Biochemist: The target is an anti-sigma regulatory factor, with this sequence: MNGCTSGGGEPAGDEGAPLGAMTLYPLPESVPLARRWFTKLIAPYGVTCRIDECLVMISELVTNAILHGQSDEEWQVRVEWYREGDGLRVDVHSPGHPGRVRMRPPSQEYLFGRGLHLVNELADRWAVGSSRFGGTVVSFTVADAWRL

The starting minibinder is: MKKKKLTKEEKKKKKKRIKKGIAKQFATNLRDLDEMLKGFPEEEKKEIKKEFLEDLLEVYFDAIEKI

All structures and binding effects here are computed rather than measured, and may be mistaken.

The binder's Arg17, in helix 1, only grazes the target's Tyr25. Would the binder bind better or worse after Arg17Asn?

Structural biologist: Neither, it is predicted to be similar. Asparagine grazes the same tyrosine, so probably little is at stake. The starting design remains our template, the best so far, on which each mutant is built.

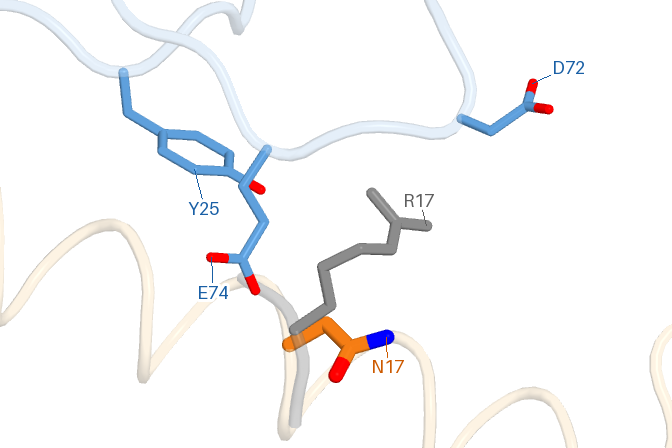
Arg17Asn, with the old side chain in gray, the new one in orange, and target Tyr25, Asp72 and Glu74 in blue. Each close-up shows one of several predicted models, with close polar atoms joined by dashes; some don't hold up in repeat predictions, and the text doesn't count them.

Biochemist: Asp32, in binder helix 1, forms a salt bridge with target Arg78. Is Asp32Met better, worse, or the same as the template?

Structural biologist: Far worse, in the prediction. No reliable bound arrangement emerges. Methionine is uncharged, so losing the partner for that arginine is the likely cause. We keep Asp32.

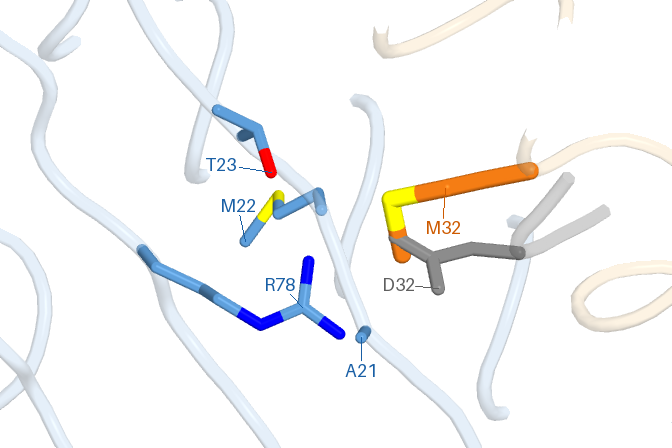
Asp32Met laid onto the template's pose, near target Ala21, Met22, Thr23 and Arg78.

Biochemist: Binder Arg17 grazes target Tyr25. Binder Gln25 lies against target Thr23, Leu24 and Tyr25, hydrogen bonding to the backbone of the latter two, while binder Asn29 rests on that threonine and bonds to its backbone. Judge Arg17Met, Gln25Glu and Asn29Gln together: does binding drop?

Structural biologist: Yes, predicted binding drops sharply, with no dependable pose, so the template stands. Glutamate lacks glutamine's hydrogen bond donor, and a longer amide at 29 may miss the backbone, but no single mutation can be blamed.

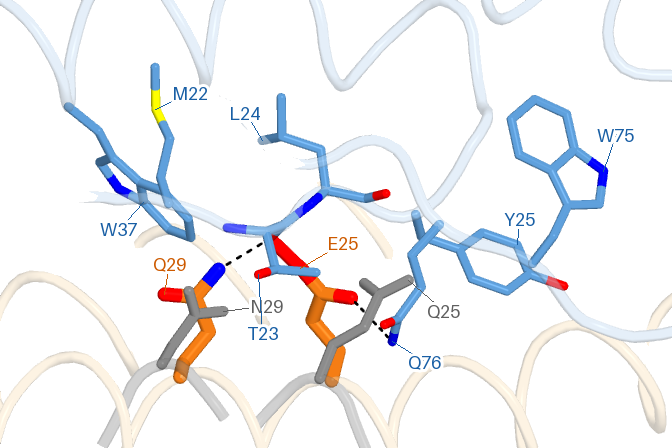
Gln25Glu and Asn29Gln among target residues including Thr23, Leu24, Tyr25 and Trp37.

Biochemist: Val59, in binder helix 2, rests against target Glu29. Is Val59Thr likely to make the binder stickier?

Structural biologist: Yes, it is predicted to be stickier. Threonine keeps that contact and adds a hydrogen bond to target Arg36. It has roughly valine's shape but carries a hydroxyl, which probably suits these charged neighbors. Val59Thr enters the template.

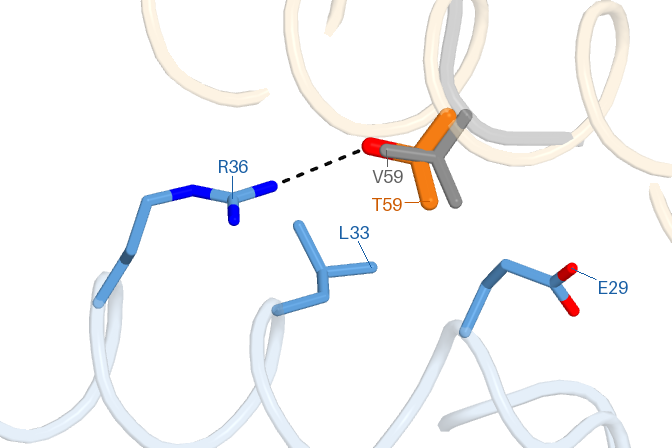
Val59Thr with target Glu29, Leu33 and Arg36.

Biochemist: Leu56, in binder helix 2, just brushes target Leu33. Does Leu56Gln bring about stronger binding?

Structural biologist: No, computed binding matches the template, which stays as it is. Glutamine only skims target Thr23 and Leu33, and its amide apparently finds no partner.

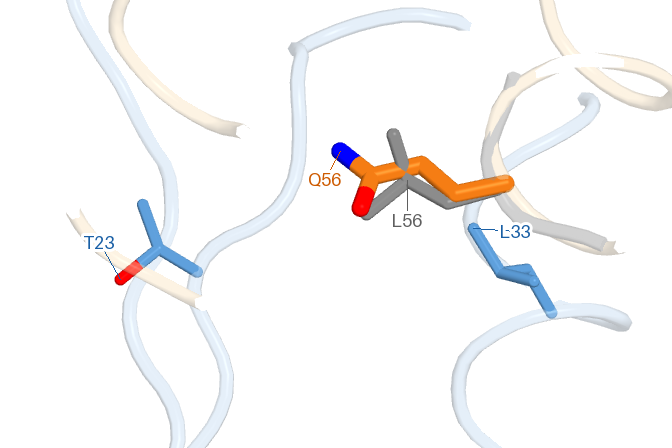
Leu56Gln beside target Thr23 and Leu33.

Biochemist: Phe40, in the binder's loop, sits against target Pro44. Is the Phe40Tyr mutant a stronger binder?

Structural biologist: No, it is modelled as equivalent, and we keep Phe40. Tyrosine hardly reaches the proline, which suggests that this contact contributes little.

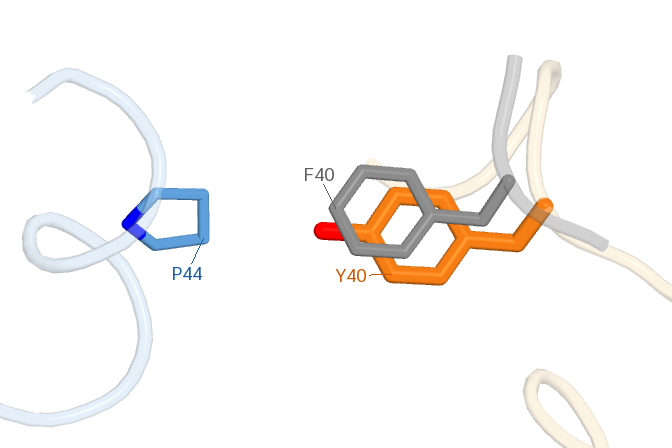
Phe40Tyr beside target Pro44.

Biochemist: Tyr60, in binder helix 2, nestles against target Tyr25, Leu27 and Leu33, and hydrogen bonds to the target's Ser30 and Tyr25 backbone. Would binding be better or worse after Tyr60Trp?

Structural biologist: Worse, according to the prediction. Tryptophan makes no lasting target contact, probably because it is bulkier and lacks the hydroxyl. Binder Thr59 also loses its bond to target Arg36, and binder Ala63 leaves target Glu29. New contacts elsewhere with target Thr23 and Trp37 do not compensate, so Tyr60 stays.

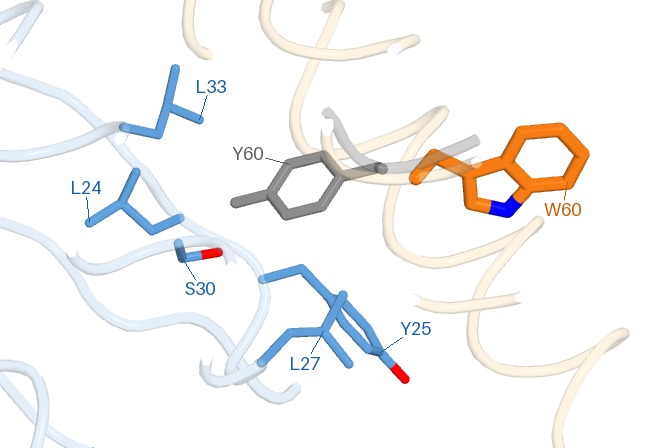
Tyr60Trp with target Leu24, Tyr25, Leu27, Ser30 and Leu33.

Biochemist: In this template, binder Gln25 touches target Thr23, Leu24, Tyr25 and Gln76, and bonds to that tyrosine's backbone. Is Gln25Met better, worse, or the same?

Structural biologist: The same, as predicted, so it is not adopted. Methionine loses the hydrogen bond but still covers target Thr23, Leu24 and Tyr25, while binder Thr59 gains contact with target Leu33. Nonpolar packing may offset the missing bond.

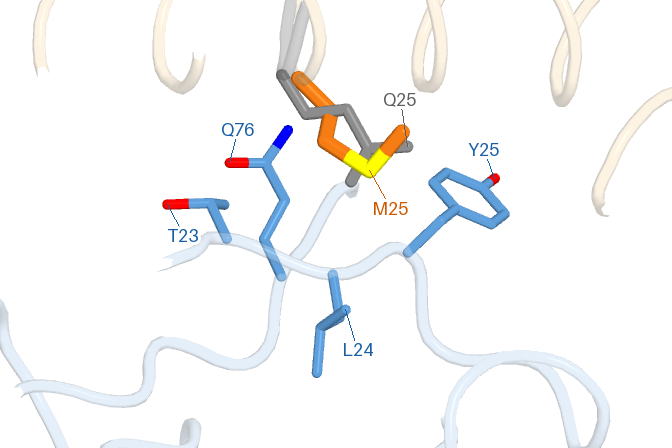
Gln25Met with target Thr23, Leu24, Tyr25 and Gln76.

Biochemist: Met36, in binder helix 1, lies on target Gly20 and Leu41. Judge Met36Ala: does binding drop?

Structural biologist: No, predicted binding holds steady. Alanine gives up that packing, while its backbone hydrogen bonds to target Tyr45. The long side chain seems dispensable, though the template retains it.

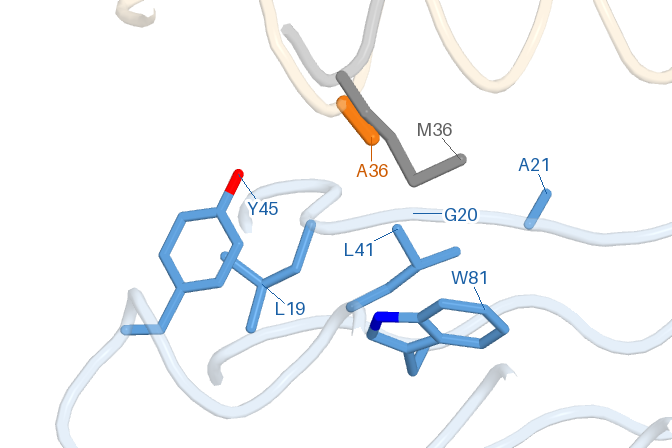
Met36Ala among target residues including Gly20, Leu41 and Tyr45.

Biochemist: Phe52, in binder helix 2, leans on target Trp37. Is Phe52Arg likely to make the binder stickier?

Structural biologist: No, it is predicted to be far less sticky, and has no trustworthy pose. A positive charge probably sits poorly on this largely nonpolar patch, with target Lys40 nearby. The template is unchanged.

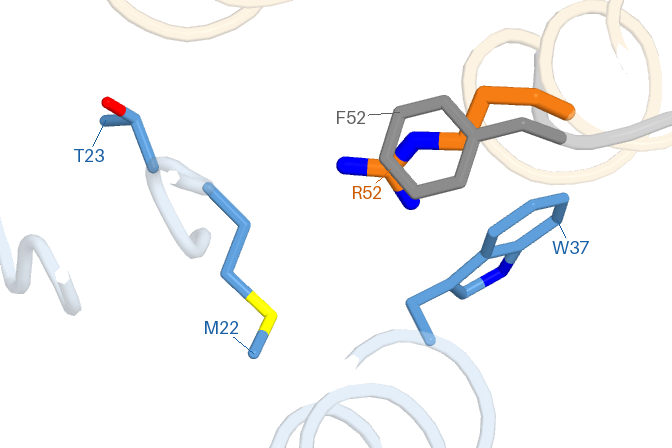
Phe52Arg with target Met22, Thr23 and Trp37.

Biochemist: Back to the binder's loop, where Phe40 meets target Pro44. Does Phe40Met bring about stronger binding?

Structural biologist: No, modelled binding matches the template, so we leave it out. Methionine has no consistent target contact, another sign that the ring here matters little.

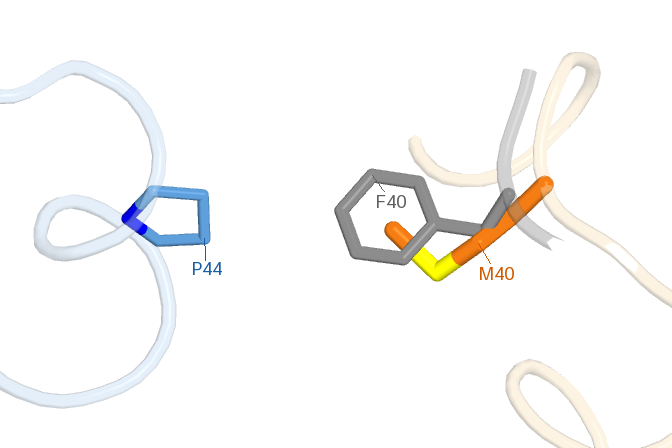
Phe40Met beside target Pro44.

Biochemist: Ile18, in binder helix 1, rests on target Tyr25. Is the Ile18Met mutant a stronger binder?

Structural biologist: No, equivalent in the prediction. Methionine keeps that contact and also reaches target Leu27, but the cost of ordering a flexible chain may cancel any gain. Ile18 stays.

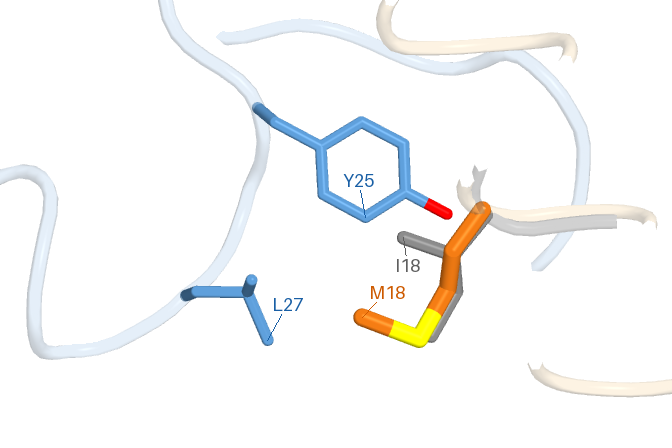
Ile18Met with target Tyr25 and Leu27.

Biochemist: Glu35, in binder helix 1, has no persistent contact with the target. Would binding be better or worse after Glu35Lys?

Structural biologist: Neither, it is expected to be similar. Lysine does not engage the target either, which probably explains why reversing the charge is tolerated. We keep Glu35.

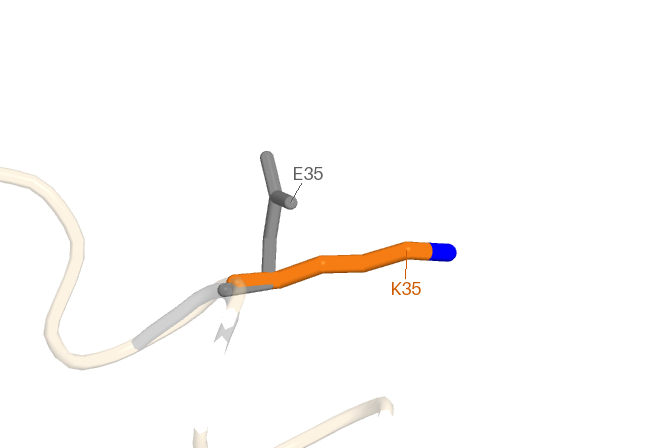
Glu35Lys, with no target residue near enough to be drawn.

Biochemist: Consider again binder Asp32, paired with target Arg78. Is Asp32Ile better, worse, or the same as the template?

Structural biologist: Far worse, as computed. Isoleucine touches target Ala21, and binder Asn29 gains a hydrogen bond to target Thr23, but the salt bridge is gone. Both nonpolar replacements fare badly, which points to the charge pair as important. Asp32 stays.

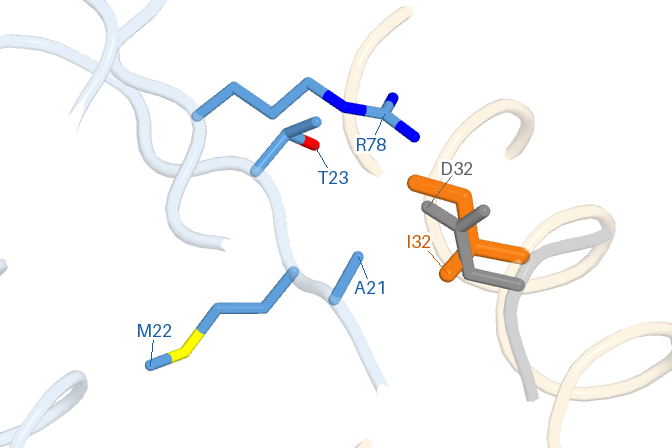
Asp32Ile with target Ala21, Met22, Thr23 and Arg78.

Biochemist: Binder Leu56 makes only glancing contact with target Leu33. Judge Leu56Tyr: does binding drop?

Structural biologist: No, predicted binding climbs, and Leu56Tyr joins Val59Thr in the template. Tyrosine itself only skims target Thr23 and Leu33, while binder Thr59 now settles against that leucine. The same Thr59 contact appears with Gln25Met without a net benefit, so the contacts do not clearly explain this gain.

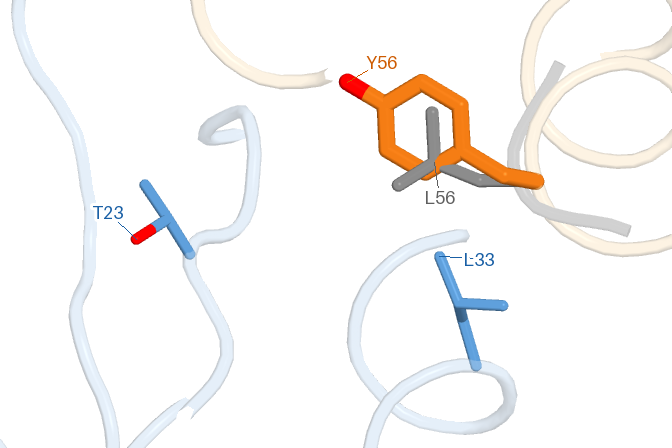
Leu56Tyr beside target Thr23 and Leu33.

Biochemist: Ile48, in binder helix 2, lightly touches target Trp37 and Leu41. Is Ile48Phe likely to make the binder stickier?

Structural biologist: No, binding is predicted to be about unchanged. The ring lies against target Lys40 and Leu41, but binder Arg17 loses a contact it has in this template with target Glu73. The two effects may cancel, and Ile48 stays.

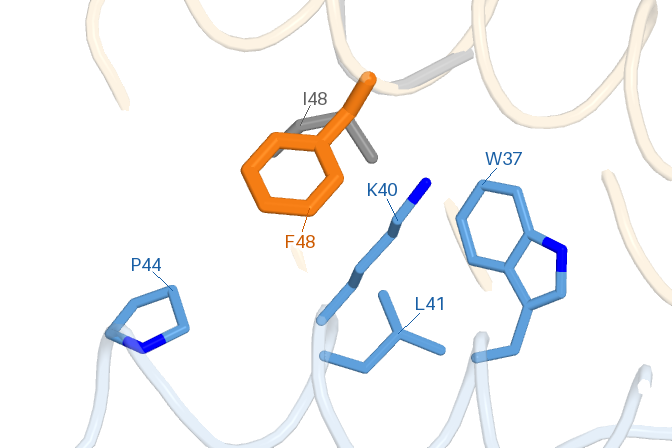
Ile48Phe with target Trp37, Lys40, Leu41 and Pro44.

Biochemist: Binder Arg17 touches target Glu73, binder Glu51 forms a salt bridge with target Lys40, and binder Phe52 rests on target Trp37. Do Arg17Tyr, Glu51Asp and Phe52Leu together bring about stronger binding?

Structural biologist: Yes, stronger binding is predicted, and all three enter the template. Tyr17 only brushes target Tyr25 and Glu73, and Asp51 keeps the salt bridge. Leu52 fits against target Trp37, Lys40 and Leu41, and its backbone hydrogen bonds to the tryptophan. The binder's Asn29, Leu33 and Tyr56 also close around that ring. The smaller leucine may allow a snugger fit, but this mutant alone cannot assign the credit.

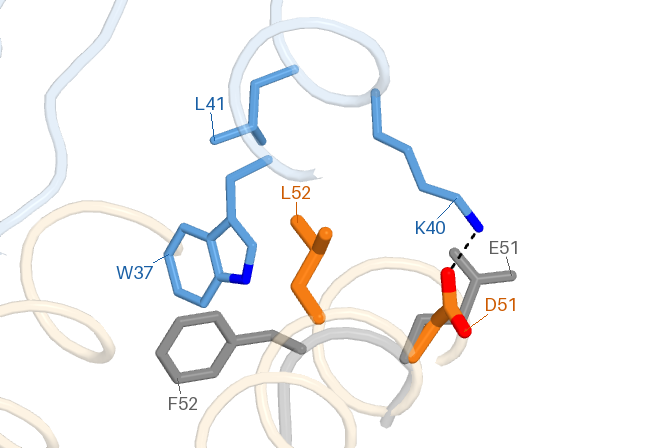
Phe52Leu and Glu51Asp with target Trp37, Lys40 and Leu41.

Biochemist: Binder Gln25 now touches target Thr23 and Tyr25, bonding to the latter's backbone. Binder Asp51 pairs with target Lys40, and binder Leu52 meets target Trp37, Lys40 and Leu41. Is a mutant with Gln25Asn, Asp51Glu and Leu52Phe a stronger binder?

Structural biologist: No, it is modelled as weaker, so the template stands. The shorter Asn25 keeps only target Thr23, Glu51 preserves the salt bridge, and Phe52 touches only target Trp37. Binder Leu33 and Tyr56 leave that tryptophan, and binder Asp55 leaves target Leu33, although binder Met36 gains target Leu19. The lost hydrogen bonds and looser packing could both contribute.

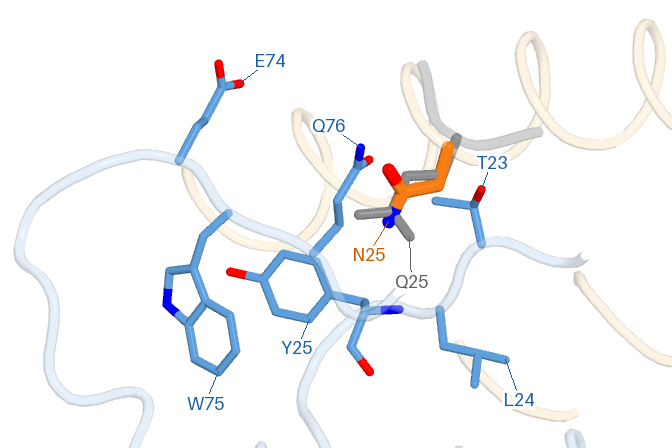
Gln25Asn among target residues including Thr23, Leu24 and Tyr25.

Biochemist: Take binder Leu52 alone, with its packing against target Trp37, Lys40 and Leu41 and its backbone bond to the tryptophan. Would binding be better or worse after Leu52Phe?

Structural biologist: Worse, the prediction says. Phenylalanine retains only the packing on target Trp37, and the binder's Asn29, Leu33 and Tyr56 all lose that ring. Binder Asp55 gains contact and a hydrogen bond with it, without making up the difference. This isolates leucine as preferable to phenylalanine in this template, probably because it leaves its neighbors room around the tryptophan. Leu52 stays.

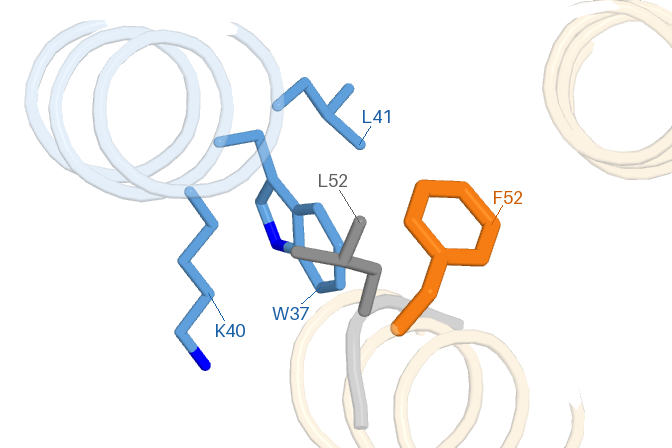
Leu52Phe with target Trp37, Lys40 and Leu41.

Biochemist: Which design comes out best overall?

Structural biologist: The one carrying Arg17Tyr, Glu51Asp, Phe52Leu, Leu56Tyr and Val59Thr. It is predicted to bind far better than the start, with a confidently modelled interface. Its sequence is: MKKKKLTKEEKKKKKKYIKKGIAKQFATNLRDLDEMLKGFPEEEKKEIKKDLLEDYLETYFDAIEKI

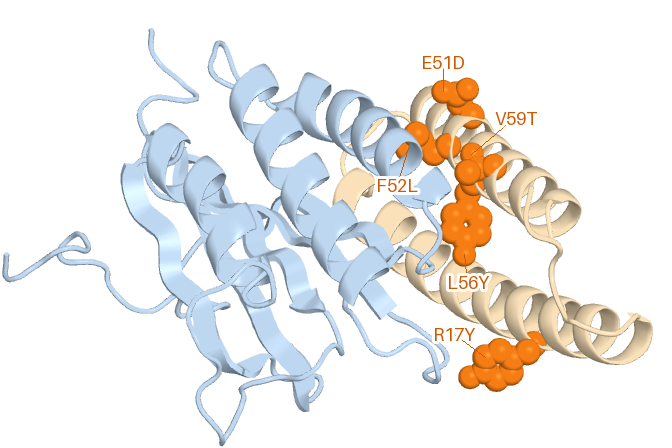
The whole final complex, with the target pale blue, the binder pale orange, and side chains that differ from the start as orange spheres.

Biochemist: What does this target want from a binder?

Structural biologist: The predictions favor close nonpolar packing around target Trp37, with leucine at binder position 52 and the binder's Asn29, Leu33, Leu53 and Tyr56 gathered alongside. Tyrosine is favored over leucine at 56, though the reason is uncertain.

They also favor well placed polar groups: aspartate at 32 facing target Arg78, threonine at 59 reaching target Arg36, and tyrosine at 60 bonding to the target's Ser30 and Tyr25 backbone. In the modelled interface, binder Gln25 and Asn29 bond to the target's backbone, although methionine is tolerated at 25. Binder Ile18 and Ile22 cover target Tyr25, and binder Lys24, Asp51 and Asp55 pair with target Glu74, Lys40 and Arg36, respectively, though no mutant removes those charges to test them.

The predictions argue against nonpolar replacements at binder position 32, arginine or phenylalanine at 52, and tryptophan at 60. They are largely indifferent to the single mutations tried at 17, 18, 35, 36, 40 and 48, even where a contact is added or lost.